The binder covers a largely helical surface of arabinose 5-phosphate isomerase KdsD from Gammaproteobacteria. Two target helices present a nonpolar patch of tryptophan, isoleucine and leucine, bordered by arginines and by the loop that ends the chain.

Target sequence: MLARDIMVRDVVCVDMDTRLTEVIHIMEEKGFHHLPVLENDVLVGIISDRDLLRIISPFIGSVSEQSRDKETLNHAAHQVMTRQPLTVKEHSSIEEVISWMGKVAISCMPVVDAENHVVGIISWRDLIHNATY

Starting minibinder, 66 residues: SYVDAFQKLLNQYEAGGDPDVIAYYSLKLYYSYLKYGEPRMSEKNRREIRRILFRLFGKLLKKFRQ

Backbone model:
Amino acid sequence: MLARDIMVRDVVCVDMDTRLTEVIHIMEEKGFHHLPVLENDVLVGIISDRDLLRIISPFIGSVSEQSRDKETLNHAAHQVMTRQPLTVKEHSSIEEVISWMGKVAISCMPVVDAENHVVGIISWRDLIHNATY
Amino acid sequence: SYVDAFQKLLNQYEAGGDPDVIAYYSLKLYYSYLKYGEPRMSEKNRREIRRILFRLFGKLLKKFRQ
């Protein structure tokens, strides 16, 4: 069983210059917890909803919360993304994917080709759905 | 035993365990079970594991919707 056998192929990605307001909108609208970040169609980072919550969370309860939230949300994806995210290849085994996700405590991995283009994404949901029953 | 291990994971999930951690250990145990356990197991125990997996993976799938 290989990554290409279970990966989601229709991957929604954002560009390095995408504003956080749009990133959050995409995550909320589509129910996604992670978005790959591209530069010229090449994977350069990943953003998670947990990362965004951590960035916003320090401002909760302050007197100028609204003003800081607007400034934070005007940041671009490249300013908050995790750079050099761990990836797998289409031919990577499912056991390898599970091992990496547990080892580095991440809940999804982009699948890339030889030119580092995103060809898929694998989440816990995808792995469990494939193992069902 | 595999039956006890799968039941423990289901119990931990129902007690509020971290879904990501439960998913990881459940998948590792499942592939170990397919390789080493299932071929040597009685039909009674295979049925019990199937029942537990239906509940465990069903709950995890609902948690990880989209």

All structures and binding effects described here come from computer modelling, not from measurement.

On the binder's second helix, Ala23, Tyr24, Leu27 and Tyr31 cover the nonpolar patch, Asp20 forms a salt bridge with target Arg50, and Tyr30 reaches the terminal loop. From the third helix, Phe57, Leu60, Leu61 and Phe64 gather around target Ile128. Each variant is built on the best design so far and compared with it.

The first variant combines Asp20Asn with Tyr31Ile, and predicted binding is reduced. Neutral asparagine hydrogen-bonds to target Trp124 but gives up the salt bridge to target Arg50. Where Tyr31 rests on target Ile94 and Ile98, the shorter isoleucine only grazes Ile98. Either loss could matter, and new backbone hydrogen bonds from binder Gln66 to target His33 and His34 apparently do not compensate.

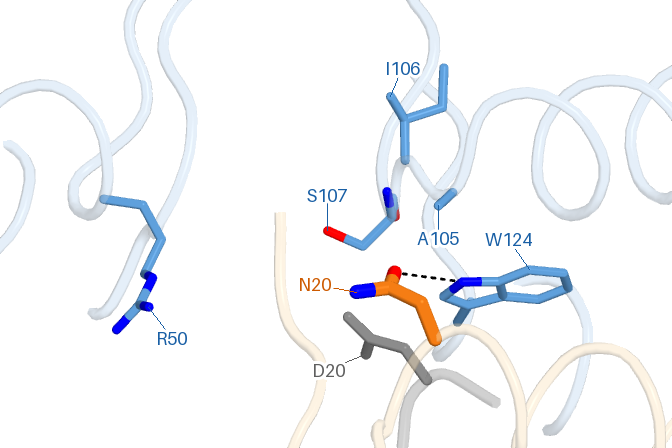
Asp20Asn near target Arg50 and Trp124, with the old side chain in gray, the new one in orange and target residues in blue. The close-ups each come from a single predicted structure, whose polar contacts are dashed; only those that persist from model to model count as bonds in the text.

Leu27Val is predicted to impair binding severely. Leucine sits amid target Ile98, Trp124, Leu127 and Ile128, and with valine the binder cannot be placed reliably. Valine is also nonpolar, but it is shorter and less suited to a helix, so it probably fails to fill this central space.

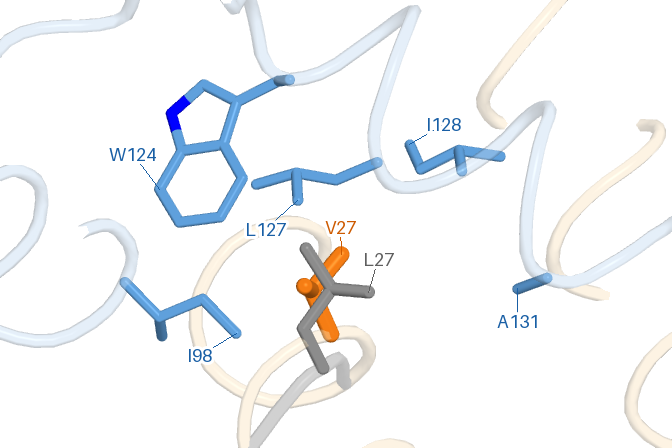
Leu27Val among target Ile98, Trp124, Leu127 and Ile128.

With Tyr24Thr and Leu27Ile together, predicted binding is greatly reduced. Tyr24 ordinarily spreads its ring over target Ile98, Gly102 and Trp124, beside Leu27. The variant has no dependable bound structure, but threonine would cover less surface, and isoleucine, though as large as leucine, branches closer to the backbone. The two effects cannot be separated.

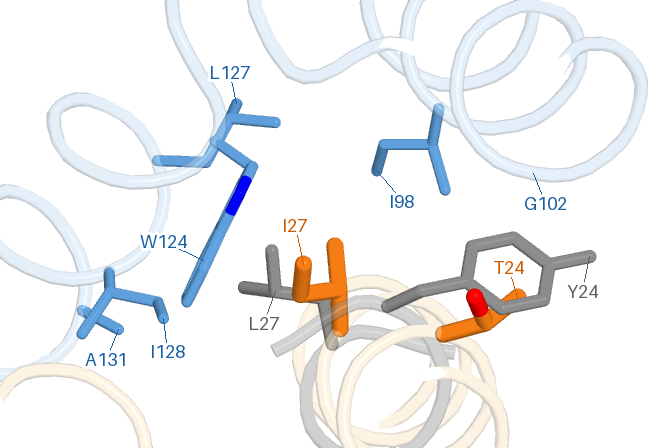
Tyr24Thr and Leu27Ile facing target Ile98, Gly102, Trp124 and Ile128.

Pairing Tyr30Met with Gln66Tyr reduces predicted binding. Tyr30 lies against target Ala131 and hydrogen-bonds to its backbone, while the binder's last residue, Gln66, brushes target Gly31, Phe32, His33 and Arg125. Methionine lacks tyrosine's ring and hydroxyl, which may be the cost, but the variant's placement is uncertain and either swap could be responsible.

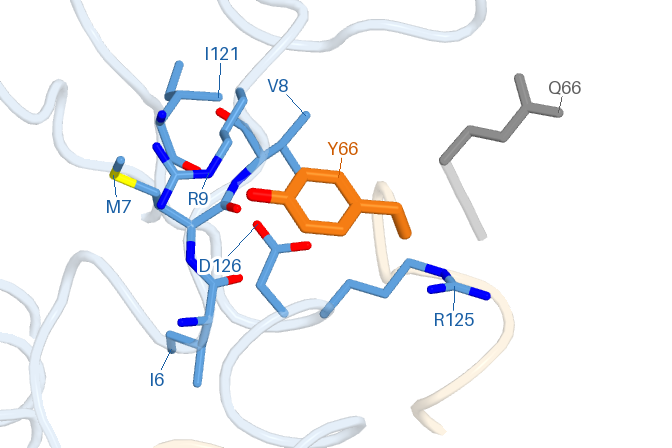
Gln66Tyr, overlaid on the earlier design's pose, near target Met7, Arg9 and Arg125.

Gln66Leu on its own sharply reduces predicted binding. A polar chain end becomes nonpolar, and no convincing complex emerges. The glutamine's faint contacts do not explain so large an effect.

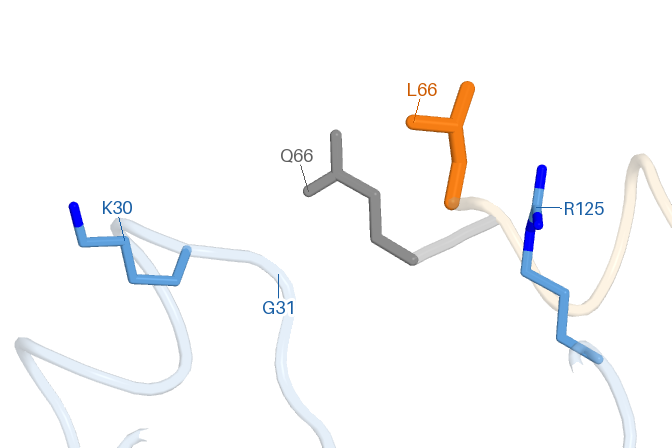
Gln66Leu, overlaid on the earlier design's pose, near target Lys30, Gly31 and Arg125.

The next variant carries Asp20Ala and Leu61Phe, and predicted binding is much reduced. Alanine cannot replace the salt bridge to target Arg50, and phenylalanine may be too bulky for the place Leu61 occupies against target Arg125, Ile128 and His129. Both explanations are inferences, since the new binding geometry is unresolved.

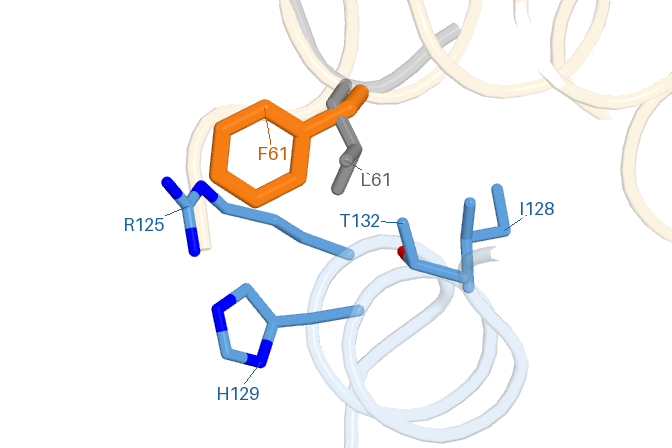
Leu61Phe, overlaid on the earlier design's pose, beside target Arg125, Ile128 and His129.

Phe57Ile is predicted to impair binding greatly. The phenylalanine ring lies across target Ile128 and Ala131, and without it the model finds no trustworthy arrangement. As at binder position 27, reach and shape seem to matter beyond nonpolar character.

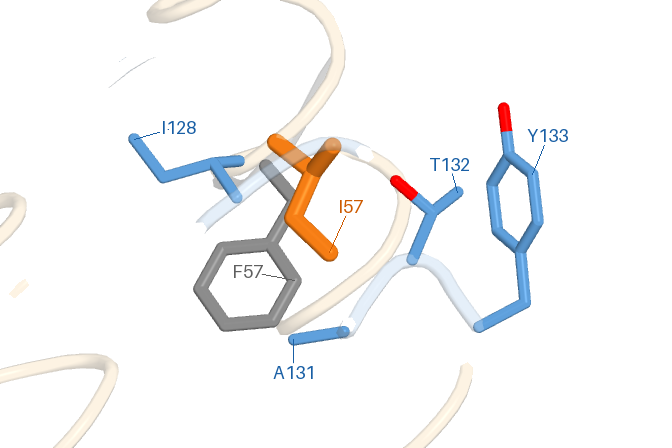
Phe57Ile, overlaid on the earlier design's pose, beside target Ile128, Ala131 and Tyr133.

With Phe54Arg, on the third helix, predicted binding is improved. Phenylalanine scarcely reaches target Tyr133, whereas arginine settles against it. A long, flexible side chain with a charged tip may suit this edge of the interface because it can meet a ring while staying hydrated. This variant becomes the best design so far.

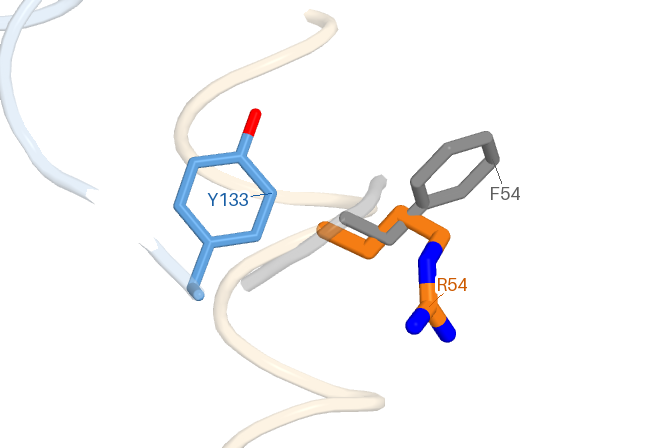
Phe54Arg next to target Tyr133.

Adding Leu53Pro and Leu61Phe reduces predicted binding severely. Binder Leu53 now rests on target Tyr133, and Leu61 still meets target Arg125, Ile128 and His129, but the variant's contacts cannot be assigned with confidence. Proline probably disrupts the third helix. Leu61Phe again comes with another swap, so its own cost is unknown.

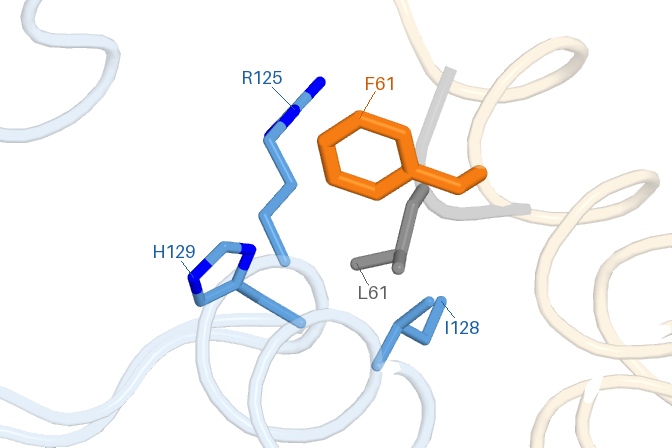
Leu61Phe with target Arg125, Ile128 and His129.

Arg54Glu leaves predicted binding essentially unchanged. Glutamate reverses the charge and trades the packing on target Tyr133 for no lasting contact. The earlier gain may therefore owe more to replacing phenylalanine with a polar residue than to that packing or to positive charge. Arg54 stays.

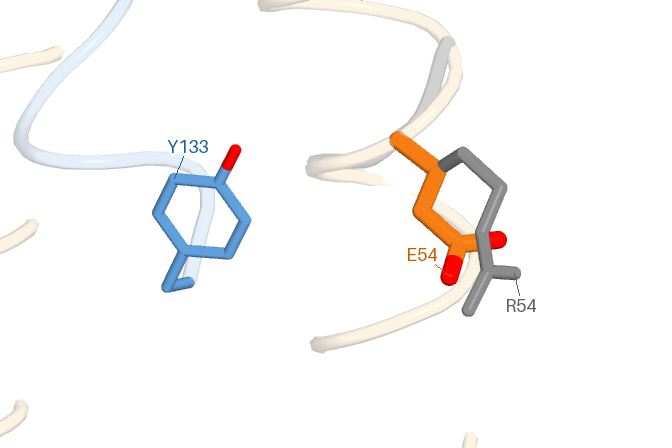
Arg54Glu next to target Tyr133.

Together, Arg54Lys and Arg65Ser are predicted to improve binding. Lysine keeps the contact with target Tyr133, and serine, like the arginine before it, only skims target Arg125. Removing a positive charge near that target arginine may ease repulsion, although the contacts hardly change and neither swap is tested alone. Both are carried forward.

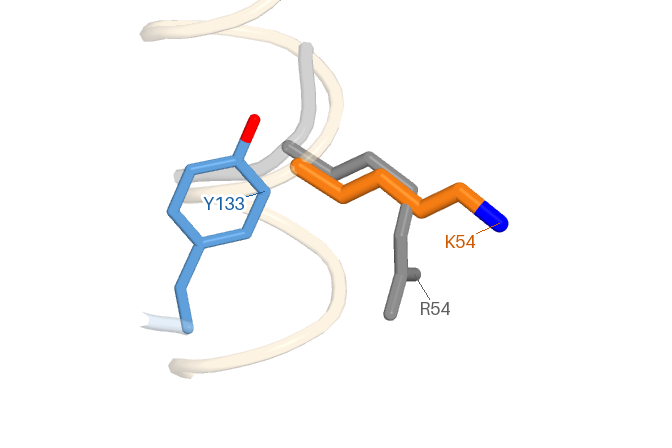
Arg54Lys next to target Tyr133.

When Tyr30Arg and Leu53Phe are introduced, predicted binding is greatly reduced. In the best design so far, Tyr30 lies on target Ala131 and Thr132 and hydrogen-bonds to the Thr132 backbone, while Leu53 meets target Tyr133. The variant gives no reliable complex. A flexible, charged arginine or a bulkier phenylalanine could each spoil the fit against this loop.

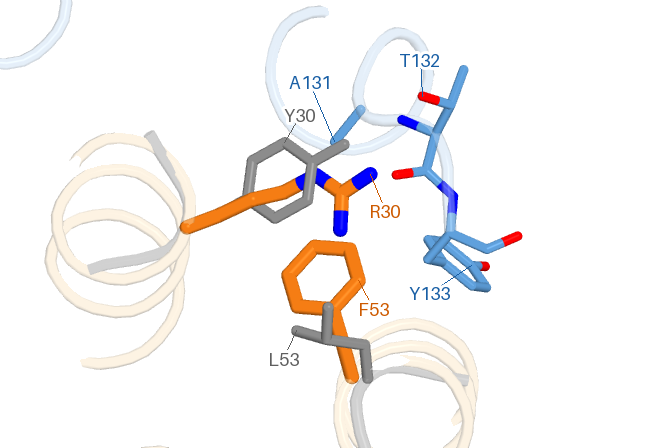
Tyr30Arg and Leu53Phe, overlaid on the earlier design's pose, along target Ala131, Thr132 and Tyr133.

Tyr24Glu combined with Leu61Arg is predicted to impair binding severely. The first swap removes the ring that covers target Ile98, Gly102 and Trp124, and the second puts a positive charge where leucine meets target Arg125, Ile128 and His129. Lost packing and charge repulsion are plausible causes, though the binder's position is too uncertain to confirm them.

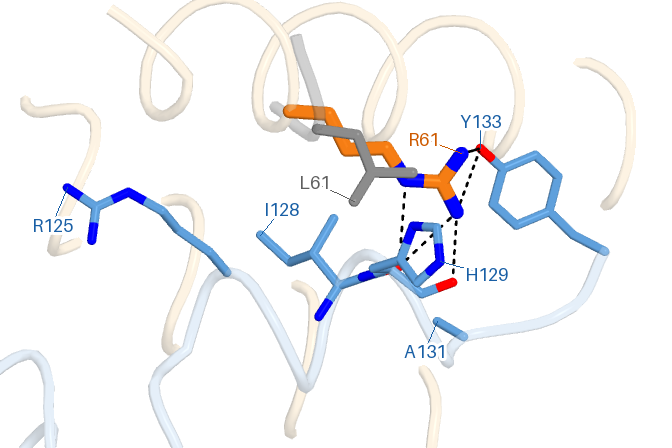
Leu61Arg near target Arg125, Ile128 and His129.

The single swap Ser65His produces a large reduction in predicted binding. Serine and histidine both make only glancing contact with target Arg125, so the contacts leave this result unexplained. Ser65 is retained.

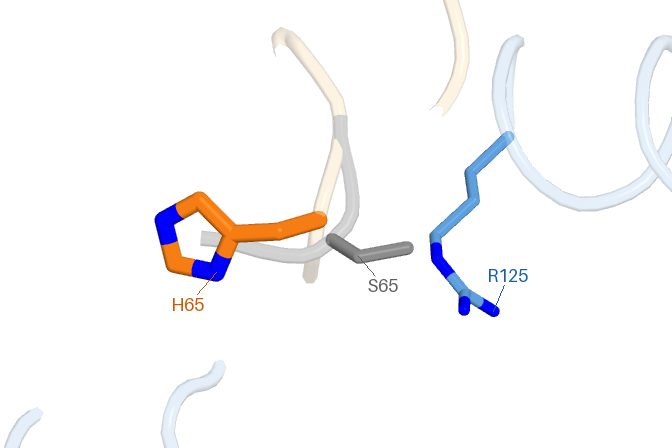
Ser65His beside target Arg125.

With Tyr24Glu and Leu61Glu, predicted binding is reduced. Glu24 still meets target Gly102 and Trp124 but loses Ile98. Glu61 lies against target His129 and hydrogen-bonds to it, but loses Arg125 and Ile128. New packing of binder Lys28 on target Ile98 and a hydrogen bond from binder Ser65 to target Arg125 do not make up the difference. The loss is milder than with Tyr24Glu and Leu61Arg, which suggests that the surroundings of target Arg125 tolerate a negative charge better than a positive one.

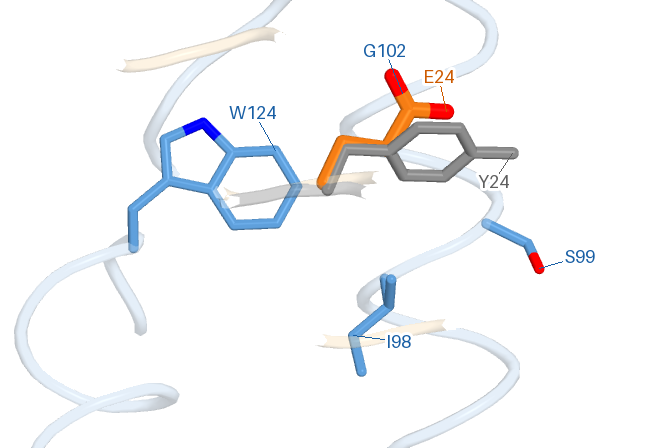
Tyr24Glu facing target Ile98, Gly102 and Trp124.

Asp20Glu and Leu34Lys, both on the second helix, are predicted to improve binding. In the best design so far, Asp20 touches target Trp124 but no longer pairs with target Arg50. Glutamate, longer by one carbon, keeps the tryptophan contact and restores the salt bridge. Lys34 lightly touches target Thr132, where leucine has no persistent contact. The salt bridge is an attractive explanation, but the credit belongs to the pair, and both are kept.

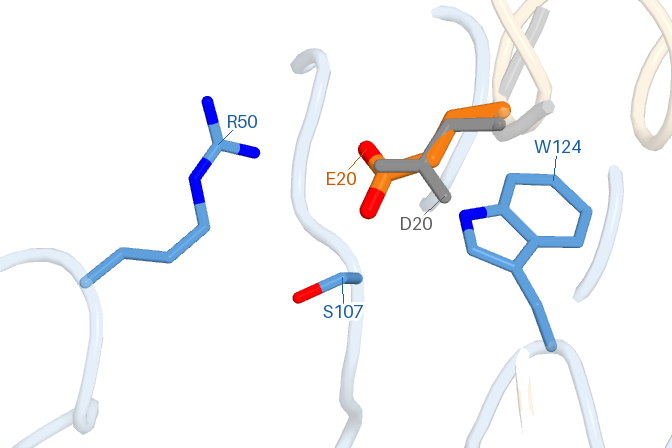
Asp20Glu with target Arg50, Ser107 and Trp124.

This last variant is the best overall. It differs from the start by Asp20Glu, Leu34Lys, Phe54Lys and Arg65Ser, its predicted binding is greatly improved, and its interface is modelled with confidence.

Final sequence: SYVDAFQKLLNQYEAGGDPEVIAYYSLKLYYSYKKYGEPRMSEKNRREIRRILKRLFGKLLKKFSQ

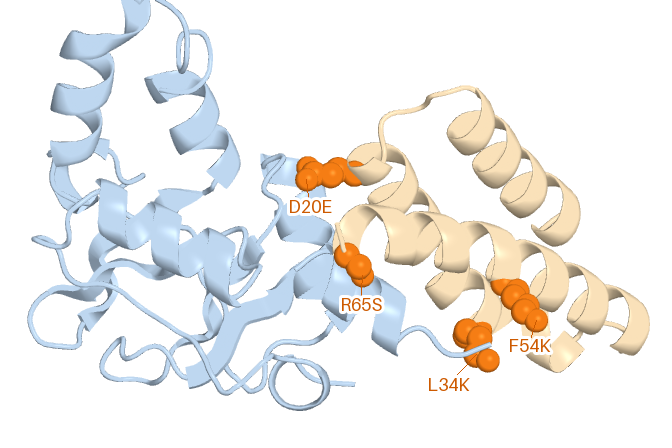
The whole final complex, with the target in pale blue, the binder in pale orange and side chains that differ from the start as orange spheres.

For this target, the predictions favor a closely fitted nonpolar center. Binder Tyr24, Leu27 and Tyr31 cover the surface around target Ile98 and Trp124, while binder Phe57, Leu60, Leu61 and Phe64 line the target helix bearing Arg125 and Ile128. The evidence is clearest for leucine at 27 and phenylalanine at 57, where even a single conservative swap is very costly. Support for tyrosine at 24, 30 and 31 and for leucine at 61 comes from paired swaps.

At the rim, the predictions favor an acidic side chain at binder position 20 that reaches target Arg50, accompanied by lysine at 34. Along the target's terminal loop they favor binder Tyr30, Leu53 and a polar residue at 54, and near target Arg125, serine at 65 and glutamine at 66. They argue against shortening the central side chains or giving them a charge, against histidine at 65 or leucine at 66, and probably against proline within the third helix.